Client: The target is a pyridoxamine 5'-phosphate oxidase-like domain-containing protein from Eggerthellales.

Target sequence: MEPKEQLAEVMKNTSLIALASSVEDLPNVRILDIFFDEKQNVVVFPTSALSLKVKEFEANDTVAFTTIPQGPGPVVRVQNATVSKSDWSIDEIKDTLIAHRPGFEMMLKGFGENVVVYEVSFTKALIAEKGQKTIVEL

Starting minibinder: GEEEEEMMIQALKELREVVEERRNNPKSIEDEIYTPEDIKEIMKEADSPAFRFFLRHFTEEQIDILVRFAN

Backbone model:
């Protein structure tokens, strides 16, 4: 399997990531509900516009993340990624999110206009699986 | 039904306003990090009809998504 195809395979089966941000050397880490856009090779997530993470991203758009492996399954780690507001509207991604998480529909309706969509883009990822490491260049 | 879904949505709209107010007036790091229990306590203290309905009918997935959304 080609490295880019391996990346897409892991990421399309991933619903949660742990994402690290920082402001003036103070790190923060949180779990995000995501999906992966294979066409652009970006992680996409909705969140509250009023959340602390949005202020952190505006102050420093450099982030890192890891997927959360299931047992011995593969992990993807990205150290140097850029987070930015997405061109996706919530209406454009909602069906995808609901397919992965049916309970998400009510949350999107309740938070409504306070929902914003972010993307995480990156040029390099590490895939680790069964003792093998693969570097993916994008 | 539709009436039950509407009441759950109303509860989330009311919670959004509480979260917004807290974000505008943070007192400590504890005010910035929510747990499932924090969300339930906010709803119990405000004690609206919609919050009471939510507390009787929510799923764990709904609470988990909400917590991740707010954090």
């Amino acid at each position: 399997m080609e490295p880019k195809e391996q990346l897409a395979e892991v990421m399309k089966n991933t619903s949660l990531i742990a994402l690290a941000s920082s402001v003036e050397d103070l790190p923060n880490v949180r779990i995000l509900d995501i999906f992966f856009d294979e066409k652009q090779n970006v992680v996409v997530f909705p969140t509250s516009a009023l959340s602390l993470k949005v202020k952190e991203f505006e102050a420093n758009d450099t982030v890192a993340f890891t997927t959360i492996p299931q047992g011995p399954g593969p992990v993807v780690r990205v150290q140097n990624a850029t987070v930015s507001k997405s061109d996706w509207s919530i209406d454009e991604i909602k069906d995808t999110l609901i397919a992965h998480r049916p309970g998400f529909e009510m949350m999107l309706k309740g938070f409504g206009e306070n929902v914003v969509v972010y993307e995480v883009s990156f040029t390099k990822a590490l895939i680790a699986e069964k003792g093998q490491k693969t570097i993916v260049e994008l | 039904g539709e009436e039950e879904e509407e009441m759950m949505i109303q509860a989330l709209k009311e919670l959004r306003e509480v979260v917004e107010e807290r974000r505008n007036n943070p007192k400590s790091i504890e005010d910035e990090i929510y747990t499932p229990e924090d969300i339930k306590e906010i709803m119990k203290e405000a004690d609206s009809p919609a919050f009471r309905f939510f507390l009787r009918h929510f799923t764990e997935e709904q609470i988990d998504i909400l917590v991740r959304f707010a954090n």

Consultant: All structures and binding changes here come from a model's predictions of each variant's interface, not from measurements.

Client: What does Leu66Thr do in the binder's fourth helix?

Consultant: Leu66 rests against the target's Met107 and Phe111. The mutation is predicted to be harmless, though it is not kept. Threonine still touches Met107, so the lost contact with Phe111 seems dispensable.

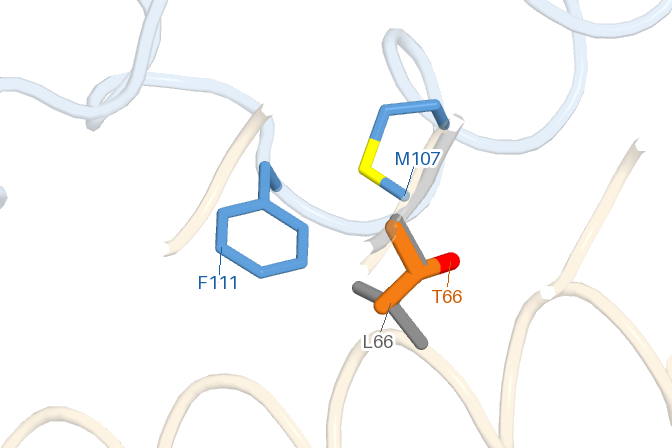
Leu66Thr, with the old side chain in gray, the new one in orange, and target Met107 and Phe111 in blue. Dashes in these pictures mark polar contacts in a single prediction; the description keeps to bonds found in a majority of the models.

Client: And Leu12Glu, in the first helix?

Consultant: Leu12 lies against target Met106 and Met107. This mutant is a far poorer predicted binder, and the model cannot place it reliably. Burying a carboxylate against methionines probably strips it of water without offering a polar partner.

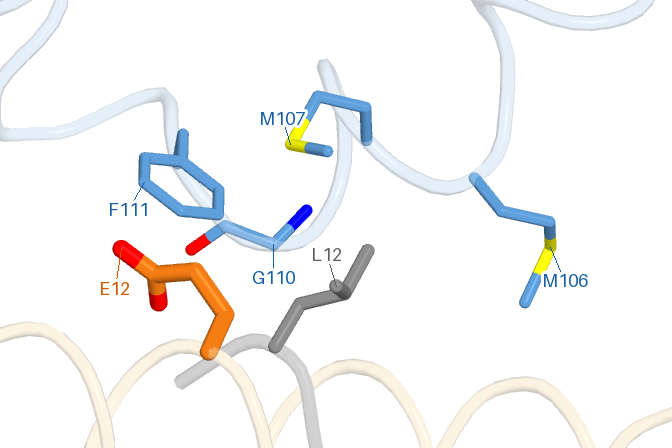
Leu12Glu beside target Met106, Met107, Gly110 and Phe111.

Client: What about Glu20Met, further along that helix?

Consultant: Glu20 touches Leu50 in a target loop. The ranking hardly moves, and the parent sequence stays. Methionine makes the same contact, suggesting that the charge is not essential.

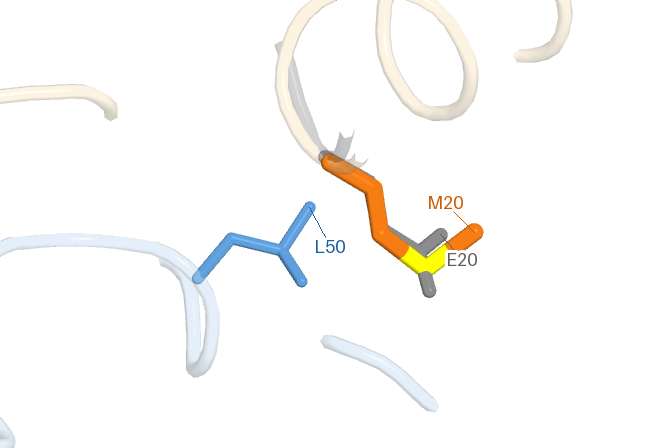
Glu20Met next to target Leu50.

Client: How does the charge reversal Lys13Glu fare?

Consultant: Lys13, also in the first helix, sits against target Gly110. The modelled interface is about as good as before, so lysine stays. Glutamate also reaches Gly110, where the sign of the charge apparently matters little.

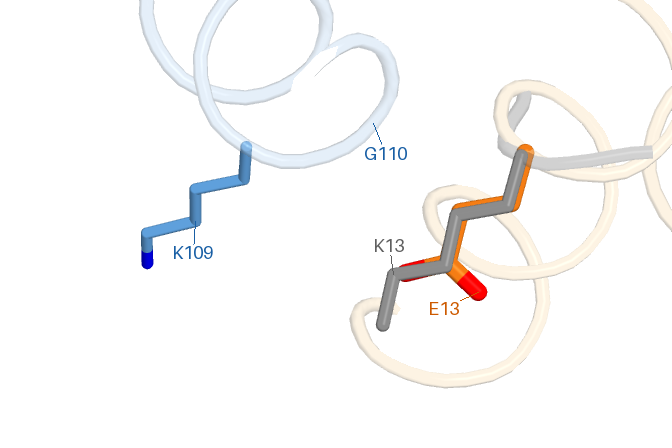
Lys13Glu with target Lys109 and Gly110.

Client: What happens with Phe69Tyr in the fourth helix?

Consultant: Phe69 nestles among the target's Pro46, Thr47, Ser48, Phe104, Met107, Phe111 and Val115, while its backbone hydrogen-bonds to Thr47 and Lys53. The mutant ranks about level and is not adopted. Tyrosine loses Pro46 and Phe104, and binder Glu32 leaves target Leu52, but the hydrogen bonds and remaining ring packing seem to suffice.

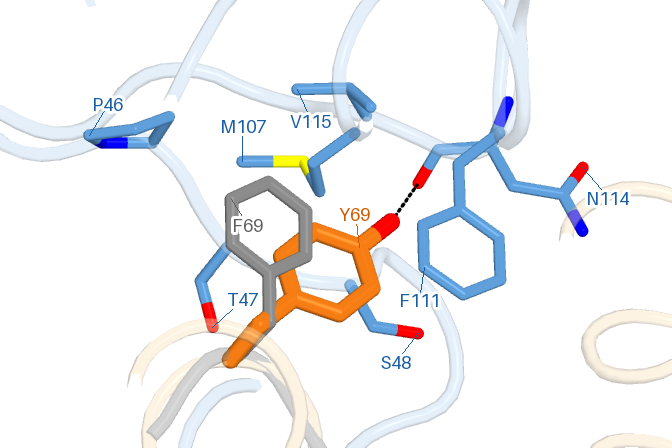
Phe69Tyr among target Pro46, Thr47, Ser48, Met107, Phe111 and Val115.

Client: And Phe69Asp?

Consultant: This removes the ring from that same pocket, and the mutant ranks worse. No dependable bound arrangement emerges, but a short, charged side chain is plausibly a poor match for such nonpolar surroundings.

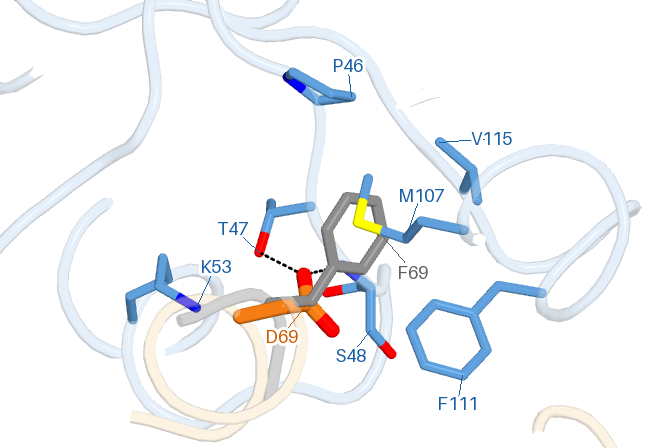
Phe69Asp with target Thr47, Ser48, Lys53, Met107 and Phe111.

Client: What does Arg23Leu do in the first helix?

Consultant: Arg23 only grazes target Leu50, Ser51, Leu52 and Lys55. The mutation is predicted to be harmless, leaving the parent sequence as it is. Leucine settles against Leu50 and Ser51, evidently without enough gain to matter.

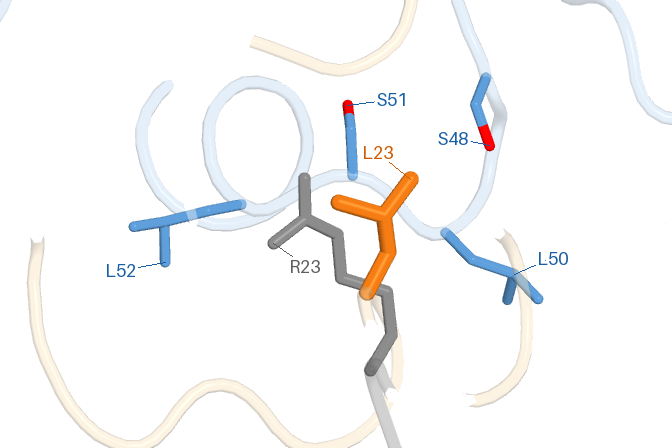
Arg23Leu near target Ser48, Leu50, Ser51 and Leu52.

Client: And Arg16His, in the same helix?

Consultant: Arg16 hydrogen-bonds to the backbone of target Gly110 and Phe111, and leans on Phe111 and Asn114. Predicted binding is essentially unchanged, and arginine stays. Histidine gives up the hydrogen bonds but keeps the packing and adds target Leu50, which may compensate.

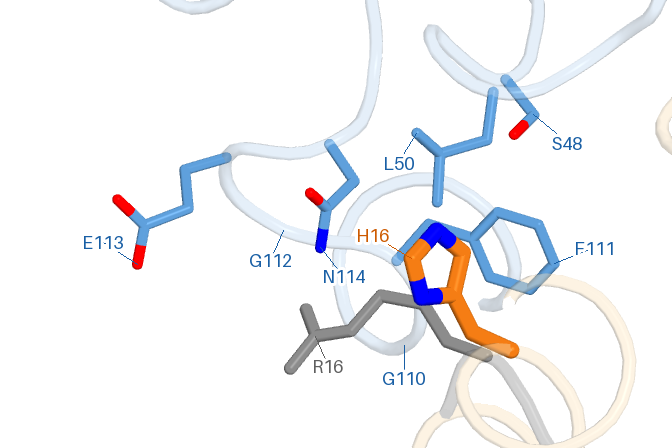
Arg16His with target Leu50, Gly110, Phe111 and Asn114.

Client: What about Ile65Met in the fourth helix?

Consultant: Ile65 meets Gly103, Phe104 and Met107 on a target helix. The modelled interface improves greatly, and this becomes the parent sequence. Methionine keeps those contacts and extends to target Asp33, so its longer, unbranched chain probably fits better. Elsewhere, binder Arg23 and Phe69 gain hydrogen bonds to the backbone of target Leu50 and Ser48, respectively, and binder Gln62 meets target Met106. Binder Glu5 loses its salt bridge to target Lys109.

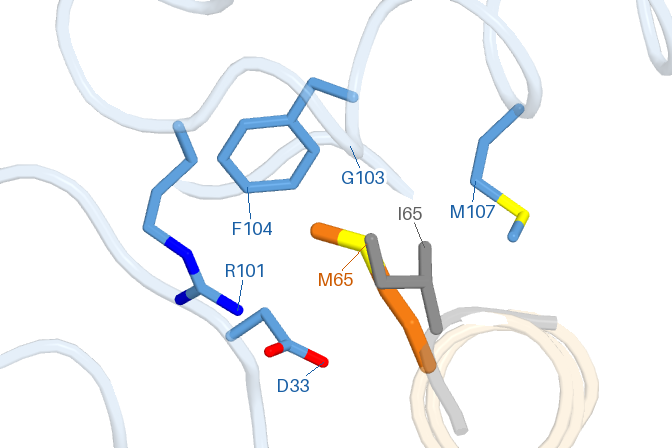
Ile65Met among target Asp33, Arg101, Gly103, Phe104 and Met107.

Client: How does Arg23Tyr compare with that parent sequence?

Consultant: Arg23 now touches target Leu50 and bonds to its backbone. The mutant is a better predicted binder and is carried forward. Tyrosine drops the bond but spans target Leu50, Ser51 and Lys55. Binder Val19 meets target Phe111, while binder Glu5 and Glu61 form salt bridges with target Lys109 and Arg101, respectively. A broad ring may cover this patch better than leucine, although leucine is judged in a different parent sequence.

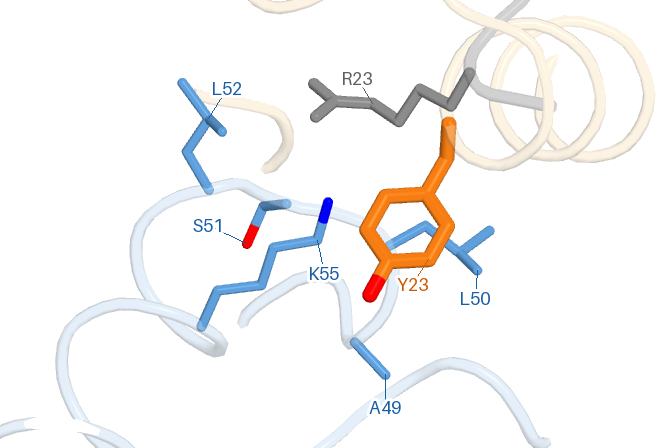
Arg23Tyr beside target Leu50, Ser51, Leu52 and Lys55.

Client: What does Asn71Arg do at the binder's C-terminus?

Consultant: Asn71 hydrogen-bonds through its backbone to target Arg30. The mutation is predicted to be harmful. That bond survives, and binder Glu5 gains target Met106, but Leu12, Glu61 and Gln62 of the binder lose contacts, including the salt bridge to Arg101. The cost may therefore be indirect.

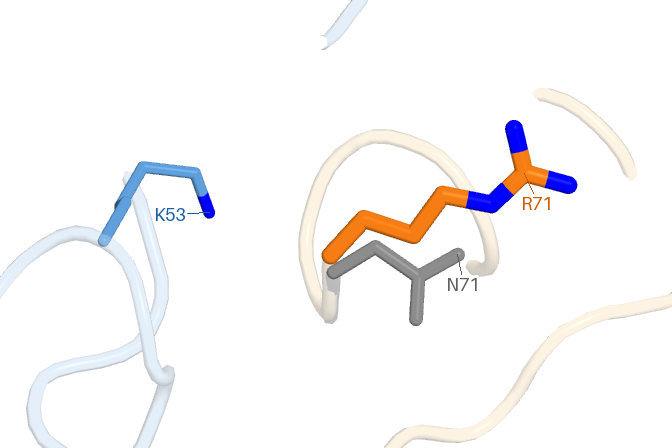
Asn71Arg with target Lys53.

Client: And Lys13Tyr?

Consultant: Lys13 still sits against target Gly110. With tyrosine, the modelled interface deteriorates. The ring scarcely reaches Gly110, and binder Glu5 and Glu61 lose their salt bridges, though binder Arg16 gains one with target Glu113. Since glutamate is tolerated earlier, this position may prefer a slender, flexible side chain.

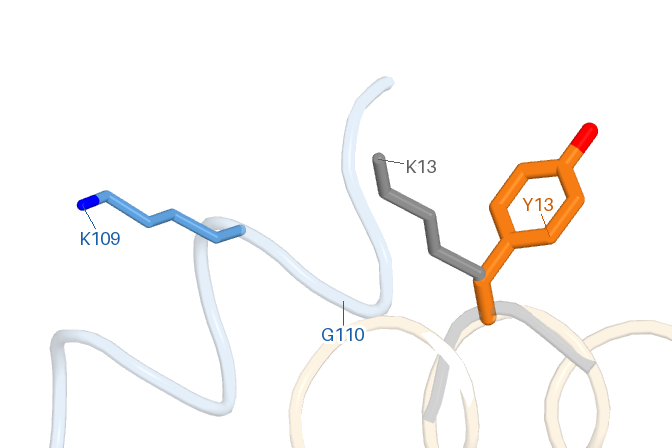
Lys13Tyr next to target Lys109 and Gly110.

Client: What about Gln62Trp in the fourth helix?

Consultant: Gln62 contacts target Met106. This mutant ranks worse. Tryptophan reaches both Met106 and Met107, but binder Leu12, Val19 and Met65 lose target Met107, Phe111 and Asp33, respectively. The bulky ring probably disturbs the surrounding fit.

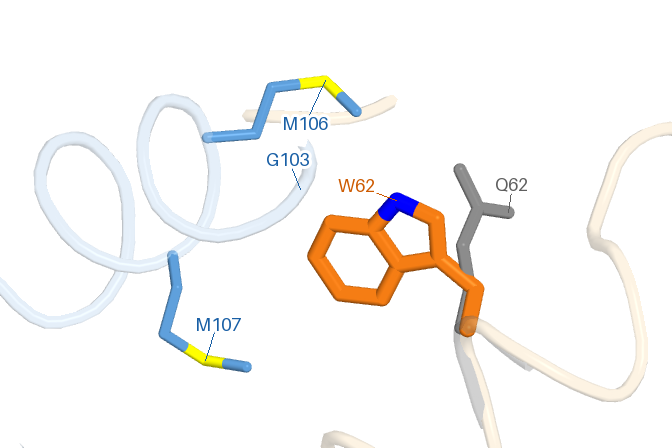
Gln62Trp near target Gly103, Met106 and Met107.

Client: How does Phe69Ser fare?

Consultant: Phe69 fills the pocket between target Pro46, Thr47, Ser48, Met107, Phe111 and Val115. The result is a far poorer predicted binder. Serine retains the backbone hydrogen bonds and adds another to Ser48, but the ring's packing vanishes, and binder Leu12 and Met65 lose Met107. An extra polar bond apparently cannot replace a filled pocket.

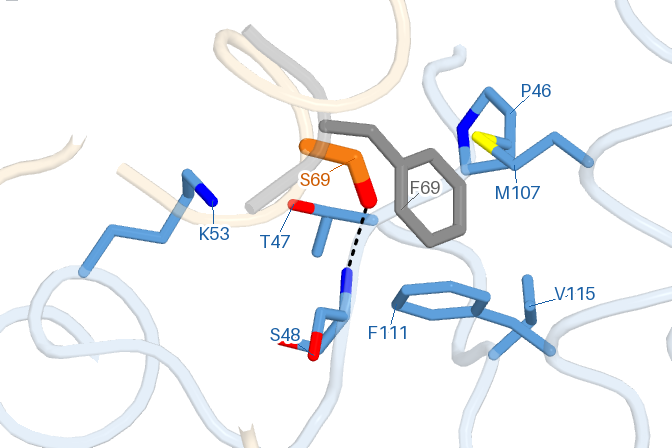
Phe69Ser among target Pro46, Thr47, Ser48, Met107, Phe111 and Val115.

Client: And Glu20Asn?

Consultant: Glu20 lies against target Leu50. The mutation is predicted to be harmful. Asparagine still touches Leu50, while binder Val19 loses target Phe111. Given methionine's earlier result, length may count for more than charge, but the contacts give no clear explanation.

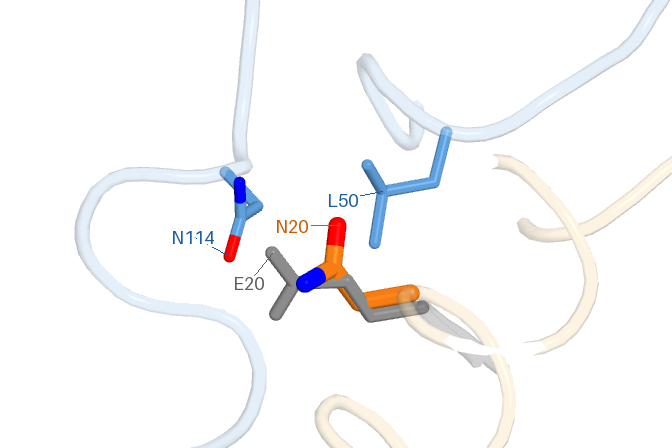
Glu20Asn with target Leu50 and Asn114.

Client: What does Glu32Leu do, in a binder loop?

Consultant: Glu32 just brushes target Leu52. The mutant ranks better and becomes the parent sequence. Both Leu32 and binder Ile29 now press against Leu52, although the salt bridge from binder Glu5 is lost. Replacing the charge with a hydrocarbon likely lets the loop gather around this nonpolar residue.

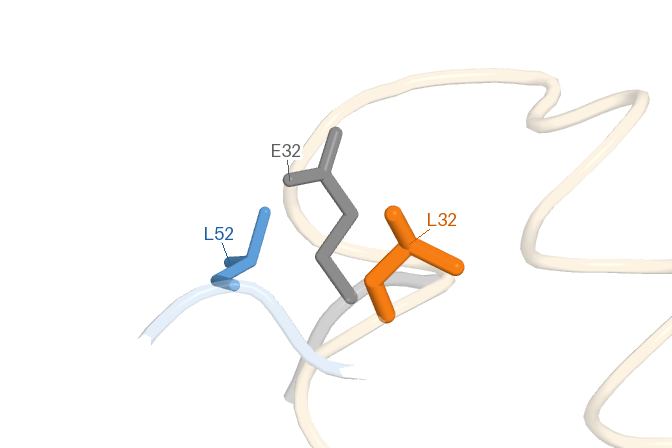
Glu32Leu beside target Leu52.

Client: What about Leu66Ile?

Consultant: In this parent sequence, Leu66 touches target Met107. The modelled interface deteriorates. Isoleucine keeps Met107, and binder Leu12 and Arg16 gain contacts, but binder Val19 loses target Leu50 and Phe111. Branching near the backbone is not a sufficient explanation, because threonine shares it and is tolerated earlier. The cause is uncertain.

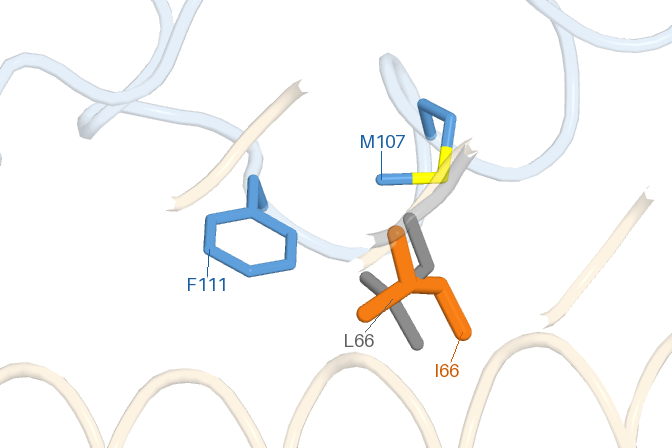
Leu66Ile with target Met107 and Phe111.

Client: And Arg68Leu, in the fourth helix?

Consultant: Arg68 lies across Leu16 and Ile31 on the target's strands and forms a salt bridge with its Asp33, close to the like charge of its Arg101. The mutant ranks far worse. Leucine retains only Ile31, and contacts along the binder's first helix rearrange. Losing arginine's reach and salt bridge probably outweighs any relief from repulsion.

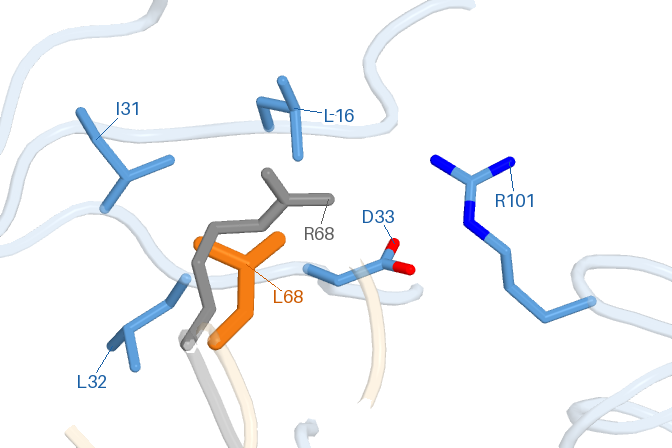
Arg68Leu among target Leu16, Ile31, Asp33 and Arg101.

Client: Which design ranks best overall?

Consultant: The one carrying Arg23Tyr/Glu32Leu/Ile65Met. It is a far better predicted binder than the start, with a confidently modelled interface.

Its sequence: GEEEEEMMIQALKELREVVEERYNNPKSIEDLIYTPEDIKEIMKEADSPAFRFFLRHFTEEQIDMLVRFAN

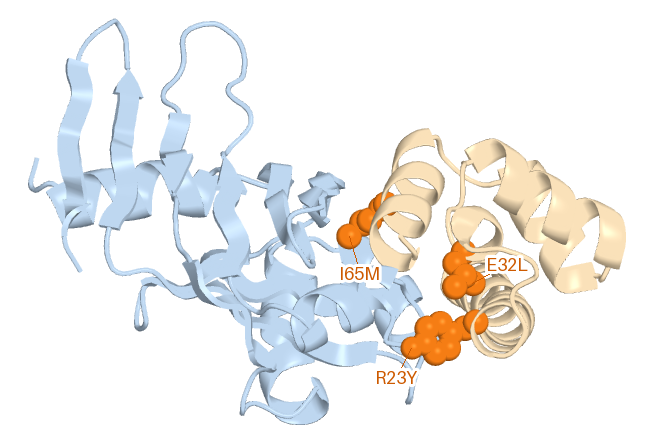
The final complex, with the target in pale blue, the binder in pale orange, and Arg23Tyr/Glu32Leu/Ile65Met as orange spheres.

Client: So what does this target want from a binder?

Consultant: The predictions favor a nonpolar core around the target's Met106, Met107 and Phe111. On the binder, that means an aromatic ring at position 69, leucine at 12 and methionine at 65, with Arg68 alongside to pair with target Asp33. Around the target's Leu50 to Lys55, they favor tyrosine at binder position 23 and leucine at 32.

Binder positions 13, 16, 20 and 66 accept some substitutions in the starting sequence, but tyrosine at 13, asparagine at 20 and isoleucine at 66 rank worse in later parent sequences. The predictions also argue against negative charge at 12 or 69, a small residue at 69, leucine at 68, tryptophan at 62 and arginine at 71. An added contact seems to help only when the rest of the interface can accommodate it.